# Antibody Fv variants against Arabidopsis GNAT10

The Fv covers a largely helical surface of GCN5-related N-acetyltransferase 10 (GNAT10), a chloroplast protein of Arabidopsis thaliana. Neighbouring loops and strands complete a patch that mixes lysines and other polar groups with nonpolar side chains.

Target sequence: CASTESLTSLTQNNAAEIELKYLVSQHGWDVRRLNRDDEDEIRRVSLVQAEAFHIPLALFDDFFFMFFQAEVLSALLYKLKNSPPDRYACLVAEQTSETETLSSSSVVGVVDVTAQTESSVLRYFPGVEEYLYVSGLAVSKSQRRKKMASTLLKACDVLCYLWGFKLLALRAYEDDAAARNLYSNAGYSVVETDPLWTSTWIGRKRRVLMSKRFS

Starting Fv: VH: EVQLVESGGGLVQPGGSLRLSCAASGFTFSFYNIHWVRQAPGKGLEWVAYIDPDSGYTYYADSVKGRFTISADTSKNTAYLQMNSLRAEDTAVYYCAREWDMPEAFDIWGQGTLVTVSS VL: DIQMTQSPSSLSASVGDRVTITCRASQTISNWLNWYQQKPGKAPKLLIAAASDLQSGVPSRFSGSRSGTDFTLTISSLQPEDFATYYCQQSWDTPQTFGQGTKVEIK

Predicted structure:
Amino acid sequence: CASTESLTSLTQNNAAEIELKYLVSQHGWDVRRLNRDDEDEIRRVSLVQAEAFHIPLALFDDFFFMFFQAEVLSALLYKLKNSPPDRYACLVAEQTSETETLSSSSVVGVVDVTAQTESSVLRYFPGVEEYLYVSGLAVSKSQRRKKMASTLLKACDVLCYLWGFKLLALRAYEDDAAARNLYSNAGYSVVETDPLWTSTWIGRKRRVLMSKRFS
Amino acid sequence: EVQLVESGGGLVQPGGSLRLSCAASGFTFSFYNIHWVRQAPGKGLEWVAYIDPDSGYTYYADSVKGRFTISADTSKNTAYLQMNSLRAEDTAVYYCAREWDMPEAFDIWGQGTLVTVSS
Amino acid sequence: DIQMTQSPSSLSASVGDRVTITCRASQTISNWLNWYQQKPGKAPKLLIAAASDLQSGVPSRFSGSRSGTDFTLTISSLQPEDFATYYCQQSWDTPQTFGQGTKVEIK
Repeated sequence: CASTESLTSLTQNNAAEIELKYLVSQHGWDVRRLNRDDEDEIRRVSLVQAEAFHIPLALFDDFFFMFFQAEVLSALLYKLKNSPPDRYACLVAEQTSETETLSSSSVVGVVDVTAQTESSVLRYFPGVEEYLYVSGLAVSKSQRRKKMASTLLKACDVLCYLWGFKLLALRAYEDDAAARNLYSNAGYSVVETDPLWTSTWIGRKRRVLMSKRFS
Repeated sequence: EVQLVESGGGLVQPGGSLRLSCAASGFTFSFYNIHWVRQAPGKGLEWVAYIDPDSGYTYYADSVKGRFTISADTSKNTAYLQMNSLRAEDTAVYYCAREWDMPEAFDIWGQGTLVTVSS
Repeated sequence: DIQMTQSPSSLSASVGDRVTITCRASQTISNWLNWYQQKPGKAPKLLIAAASDLQSGVPSRFSGSRSGTDFTLTISSLQPEDFATYYCQQSWDTPQTFGQGTKVEIK
């Protein structure tokens, strides 16, 4: 195809072209930024996130899921509208094969990356003024997930290098051994565990702050 | 208990074919990727190919692409490397290795099987 | 393809010495580097994963570290059983690639 991206597109490095560029392509997975102009993709991403983090209820669960998904979608739209492109990214994973001819509904995994300056993290890293926070790592329940999460995490590393940050951080629930092993194997180390009393105040699960340094 | 055993190596003439087997035991085969790594006599390690037995996804080194085919039979817990159009530079000990999820390291290796390509 | 340049190609050291082996990646690979030990006539054995994660059953005298694209395997006090060839391997991108190896000889 004679799209002339090498010659004429040098004058145009618009956000849409940057958002479609693959950050990582391997193991049959392609990871790119969410296309903020594609309403169907945004809704698909919100569904993947909602399905991953929804706590099912025994009664009226379908009703509460709709409200939870709407909340997730609203938060995603807010971040897309109000965040600079070099301080927030929603990364999406899709299958490599012939999927380039498929619609945006092929998205099967997601993760958010946000530049932050929270003192609850920075107090452990003297000299660091800001970091990238990884959150919302989710894969579609209906899709095979081997290497998908690890490929999404590699893309977070790519953004960290591209944006010039020295620190990645995230939180995982203390009792989620699978997630903690995933992050540990990806090079994240435990920094702190929530105090024991947090589980007795509101029934809130304890979390582990994990970090990965670059340098 | 966890092990990989290679078989099928031997002497073959240039242009010939050979099929290597990698039999797995002591773990759930479909949960891991199986790689082939070779080592020419007196030389270092060279990655060859891998297969995800669950999805069938494969990837090959440029040096073997088009000549080698990796496959798996989950009912037999065995991976195979079909080597066609063999060349003298394919002479090596061929190891199969299991890749642990992350960080994509090879945590279990077989003992190796020697392939010699010579007139 | 990502090239891994390993140094030195060989070294000799006495029992009890601190030994350092270096591996440099041709591009950023984050912490996706693994270290293997191979003794003559044997298959490689994984020592360290993810630059610094010591594998079960591996003596604590082995350690790994990263500085940028430079990775270091350190043996704090060399033992006679550490005579072997050591390889680094990047797992950041396909195809996965190995360094050329470092042969450690004990005097």

All structures are computed, and each outcome reflects a model's rating of the predicted interface rather than a measurement. Numbering is sequential along each chain, not by antibody convention. Binder residues carry VH or VL, and unprefixed residues belong to the target.

Initially, VH faces His27, the basic loop around Lys146 and Lys147, and the helical surface at Ser150 and Asn185. VL covers Gln26, Lys154, Asp157 and Lys212. Each candidate is built on and compared with the template, the best design so far.

## VH Met102→Leu

In CDR-H3, VH Met102 rests against Ser150, Leu182, Asn185 and Ala186. The edit is predicted to be deleterious, with some doubt, and methionine stays. Leucine loses Leu182, while VH Asp101 and VH Glu104 lose their bonds to Lys147, despite polar gains elsewhere. The shorter, branched side chain may lack the necessary reach.

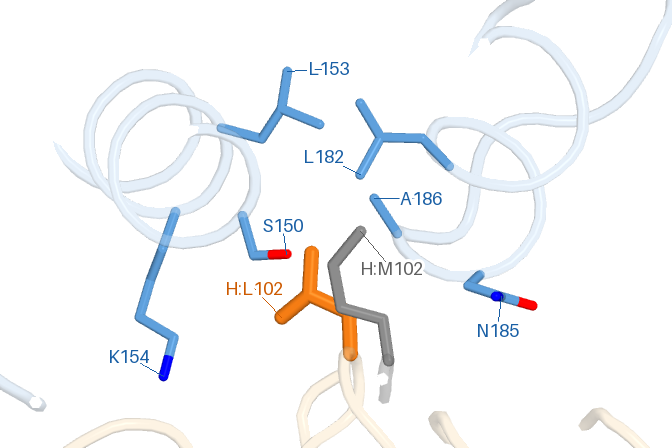
VH Met102→Leu, with the old side chain gray, the new one orange, and target residues including Ser150, Leu182 and Asn185 blue. In every panel, a dashed line is a polar contact in that particular model; some don't hold up in repeat predictions, and the text doesn't count them.

## VL Thr94→Lys

VL Thr94, in CDR-L3, only grazes Gln26 and His27. This candidate is predicted to bind far more weakly and is dropped. The complex cannot be modelled reliably, so no contacts explain the result. A long cationic side chain may be unwelcome near this lysine-rich surface.

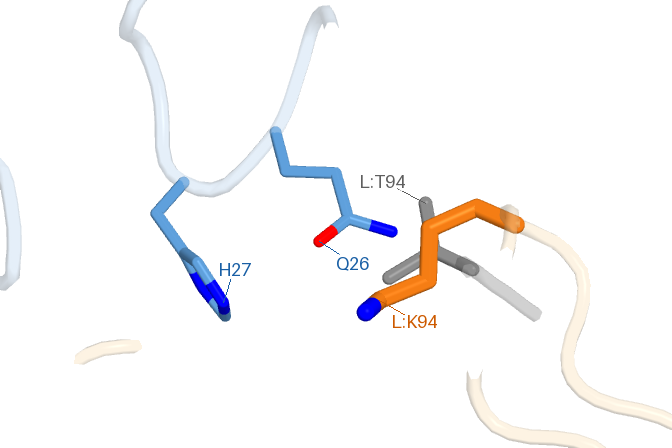
VL Thr94→Lys beside target Gln26 and His27.

## VH Asn33→Phe

VH Asn33, in CDR-H1, hydrogen-bonds to Lys146. With phenylalanine the modelled interface improves, and this candidate becomes the template.

The ring lies against His27, Lys146 and Lys147. Nearby, VH Pro103 gains contact with Asn185, and VH Glu104 gains a hydrogen bond to Ser150 while losing its Lys147 salt bridge. Lysines have long hydrocarbon stems, and covering them plausibly outweighs the lost polar bonds.

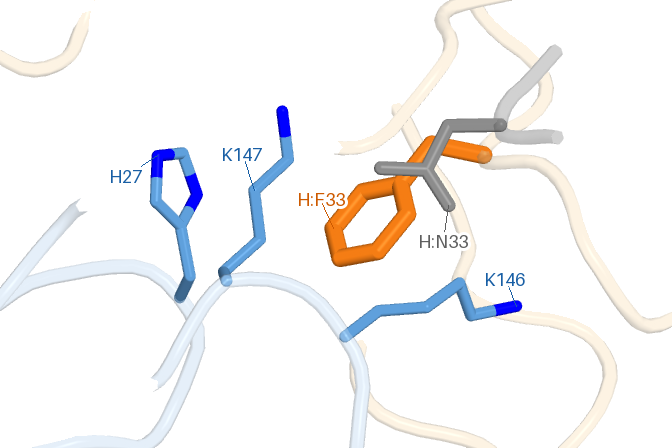
VH Asn33→Phe with target His27, Lys146 and Lys147.

## VL Ser91→Glu

VL Ser91, in CDR-L3, hydrogen-bonds to Lys154 through its backbone. The edit is predicted to be neutral and is not kept. Glutamate preserves that bond but forms no salt bridge, suggesting that the main chain does the work here.

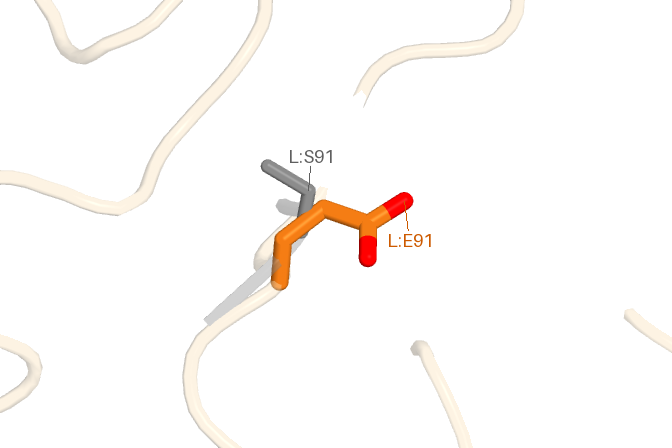
The side chains exchanged in VL Ser91→Glu.

## VL Asn31→Ser

In CDR-L1, VL Asn31 touches Gly187 and Lys212 and hydrogen-bonds to the latter. Predicted binding is essentially unchanged, so the template stands. Serine keeps the Lys212 bond and adds one to the Ala186 backbone, but gives up the packing. Gain and loss may cancel.

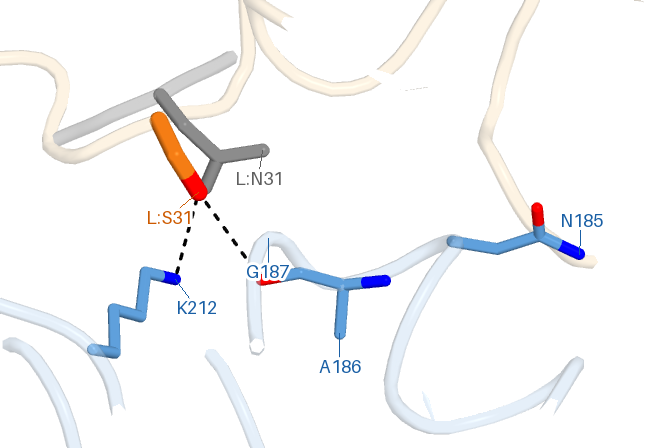
VL Asn31→Ser near target Ala186, Gly187 and Lys212.

## VH Pro103→Leu

VH Pro103 sits in CDR-H3 against Asn185. The modelled interface deteriorates sharply, and proline is retained. No dependable binding arrangement emerges. Because proline restricts the backbone, it may hold the loop in a shape that presents both VH Met102 and VH Glu104 to the target.

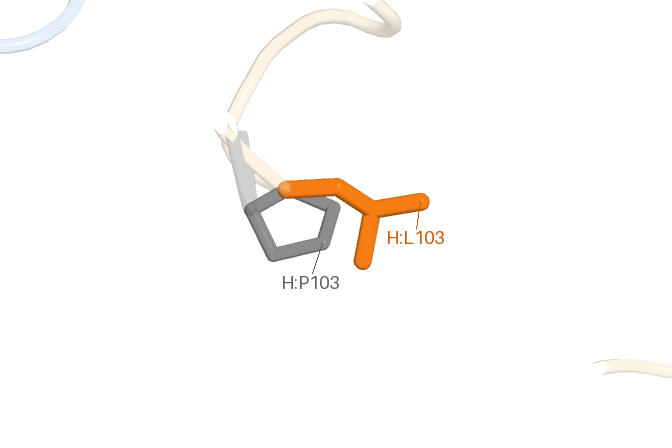
VH Pro103→Leu, with the template overlaid on the candidate's pose.

## VL Asn31→Thr

The template still has VL Asn31 against Gly187 and bonded to Lys212. Threonine is predicted to be beneficial and is carried forward.

Like serine, it hydrogen-bonds to Lys212 and the Ala186 backbone, but it also preserves the packing against Gly187 and Lys212. Its extra methyl group probably accounts for the difference. Elsewhere, VH Glu104 regains its Lys147 salt bridge, and the VH Met102 backbone bonds to Asn185.

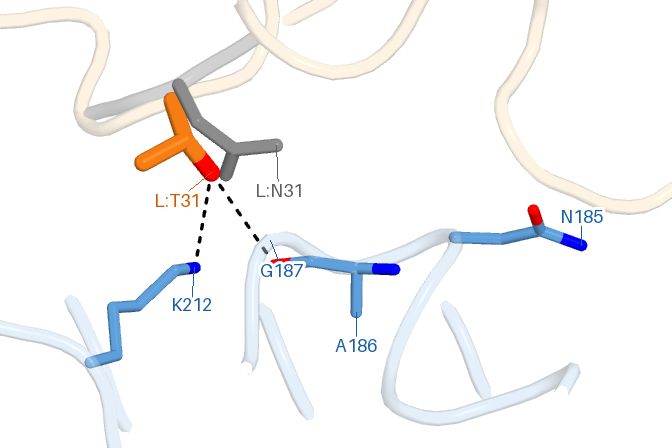
VL Asn31→Thr near target Ala186, Gly187 and Lys212.

## VH Tyr57→His / VL Ala49→Trp

VH Tyr57, in CDR-H2, covers His27 and Gly28 and bonds to the Gly28 backbone. The framework residue VL Ala49 has no consistent target contact. Together the edits are predicted to be neutral, and neither is adopted.

Histidine reproduces the tyrosine's contacts, and tryptophan adds packing and a hydrogen bond at Asn185. Hydrogen bonds from VH to His27, Lys147 and Asn185 disappear, possibly offsetting that gain. The individual effects are unresolved.

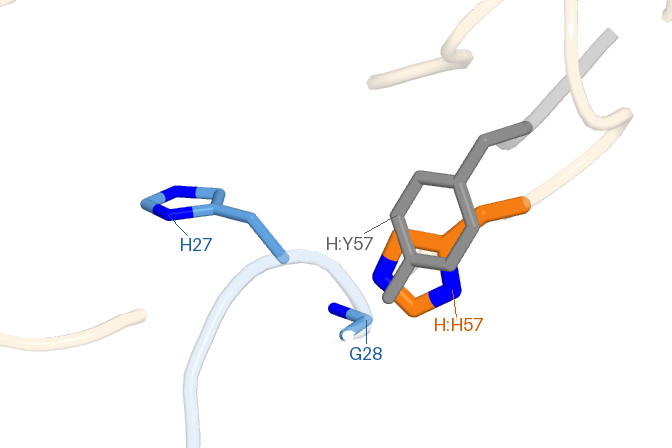
VH Tyr57→His with target His27 and Gly28.

## VH Phe33→Trp / VL Trp92→Lys

VH Phe33 lies against Lys146 and Lys147. VL Trp92, in CDR-L3, spans Lys154, Asp157 and Val158, while its backbone bonds to Gln26 and Lys154. The pair is predicted to be strongly deleterious and is discarded.

The Fv has no reliable placement. Replacing a broad ring with a positive charge beside Lys154 is a plausible cause, but crowding at VH position 33 could also contribute.

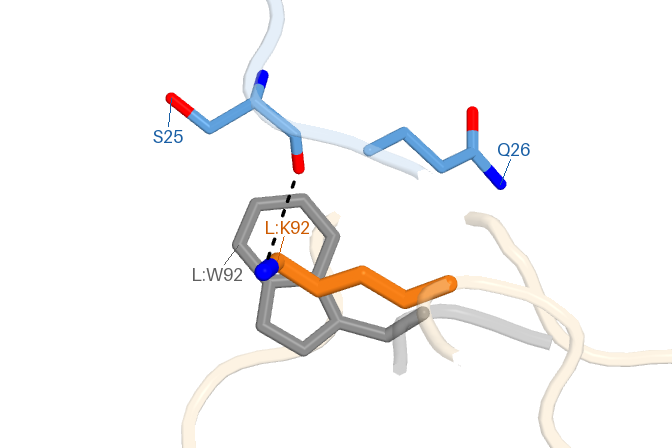
VL Trp92→Lys with target Ser25 and Gln26, the template overlaid on the candidate's pose.

## VH Glu104→Val / VL Ala49→His

VH Glu104, in CDR-H3, forms salt bridges with Lys147 and Lys154 and a hydrogen bond with Ser150. VL Ala49 makes no lasting contact. This candidate is predicted to bind more weakly, leaving the template in place.

Histidine touches and hydrogen-bonds to Asn185, but valine merely brushes Lys147 and Ser150, and VH Tyr50 and VH Tyr57 lose bonds at His27 and Gly28. Lost charge pairing is the likeliest explanation, although neither edit is tested alone.

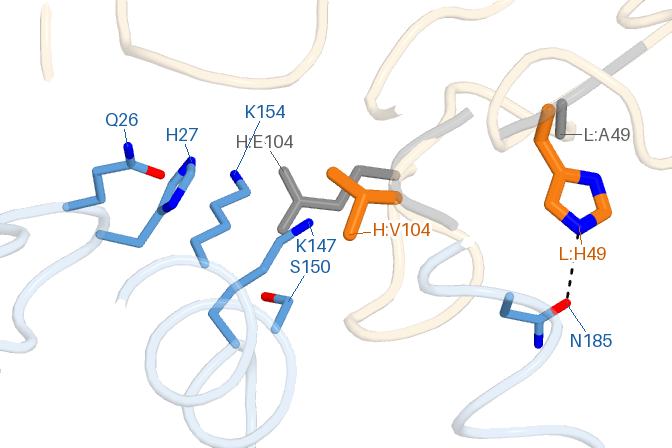
VH Glu104→Val / VL Ala49→His among target Lys147, Ser150, Lys154 and Asn185.

## VH Phe31→Asp / VL Ala49→Tyr

VH Phe31, in CDR-H1, makes only glancing contact with Lys146, and VL Ala49 remains unengaged. The modelled interface improves slightly, so both edits enter the template.

Tyrosine settles against Asn185, while aspartate stays at the margin of Lys146. The benefit could come from added packing, a negative charge near the basic loop, or both. Reaching Asn185 does not guarantee a net gain, as the candidates with tryptophan and histidine show.

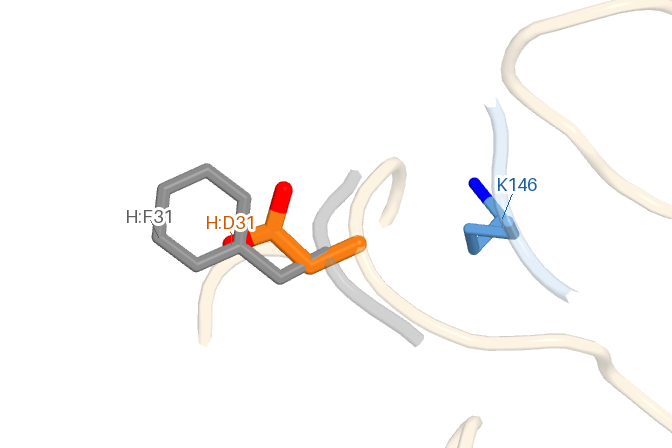
VH Phe31→Asp beside target Lys146.

## VL Trp92→Glu

This edit replaces only VL Trp92, the ring covering Lys154, Asp157 and Val158. Predicted binding is far weaker, and tryptophan stays. Modelling yields no trustworthy complex. Since candidates with either charge here fare badly, losing the large aromatic surface probably matters more than the sign of the charge.

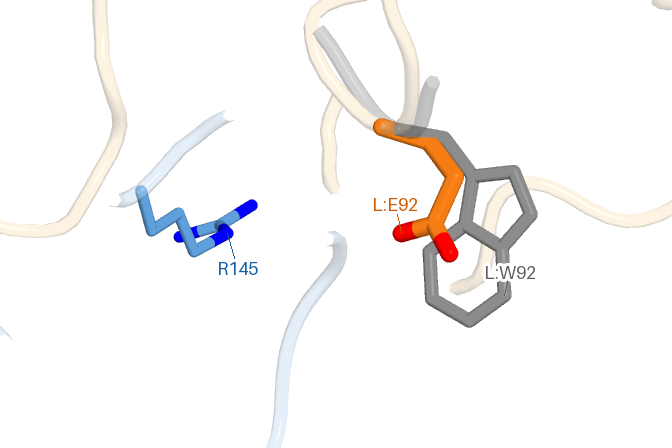
VL Trp92→Glu with target Arg145, the template overlaid on the candidate's pose.

## VL Asp53→Ser

VL Asp53, in CDR-L2, hydrogen-bonds to Ser184. Serine is predicted to be neutral and is not carried forward. It only skims Ser184, while VH gains contacts with His27, Arg144 and Asn185. The lost bond may be worth little, or those gains may compensate.

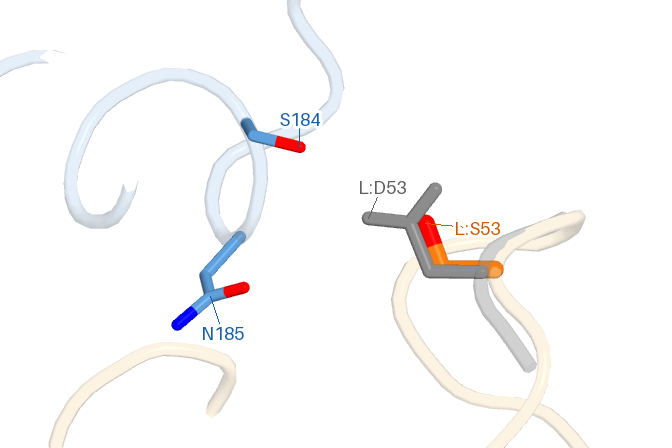
VL Asp53→Ser with target Ser184 and Asn185.

## VH Asp54→Gln / VL Asp93→Tyr

VH Asp54 in CDR-H2 and VL Asp93 in CDR-L3 lightly touch Lys146 and Gln26, respectively. The modelled interface rates about the same, and the template is unchanged.

Glutamine remains peripheral. Tyrosine contacts Cys1, Ala2, Ser25 and Gln26 and bonds to the Ser25 backbone. These additions bring no evident net benefit, perhaps because some involve a chain end that may be mobile.

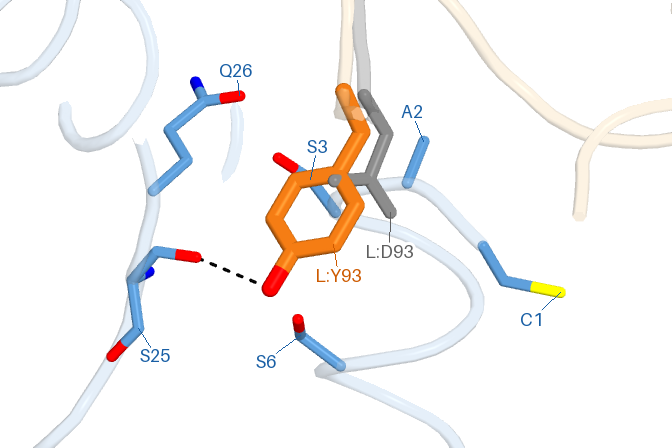
VL Asp93→Tyr near target Cys1, Ala2, Ser25 and Gln26.

## VH Phe31→Asp / VH Asn33→Phe / VL Asn31→Thr / VL Ala49→Tyr

The best design combines these four edits. It has a confidently modelled interface and is predicted to bind far more tightly than the starting Fv.

Final Fv: VH: EVQLVESGGGLVQPGGSLRLSCAASGFTFSDYFIHWVRQAPGKGLEWVAYIDPDSGYTYYADSVKGRFTISADTSKNTAYLQMNSLRAEDTAVYYCAREWDMPEAFDIWGQGTLVTVSS VL: DIQMTQSPSSLSASVGDRVTITCRASQTISTWLNWYQQKPGKAPKLLIYAASDLQSGVPSRFSGSRSGTDFTLTISSLQPEDFATYYCQQSWDTPQTFGQGTKVEIK

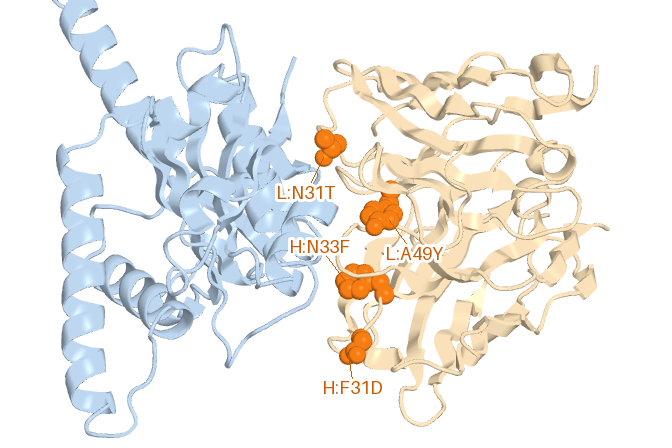
The whole final complex, with the target pale blue, the Fv pale orange, and side chains that differ from the start as orange spheres.

## What GNAT10 wants from a binder

The predictions favor aromatic cover for the target's lysines, with acidic partners for their charged tips. VH Phe33 covers Lys146 and Lys147, and VL Trp92 covers Lys154. VH Asp52, VH Glu99 and VH Glu104 supply the salt bridges, though the first two are untested.

Around Asn185 and Ala186, the models favor proline at VH 103 and probably a long, flexible methionine at VH 102. At VL 31 they prefer threonine, which combines hydrogen bonding with close packing. VH Asp31 and VL Tyr49 offer a small advantage as a pair.

The predictions argue against charged replacements for VL Trp92, lysine at VL 94, leucine at VH 103 and, less directly, removing the acid at VH 104. Extra contacts at the rim do not by themselves imply tighter predicted binding.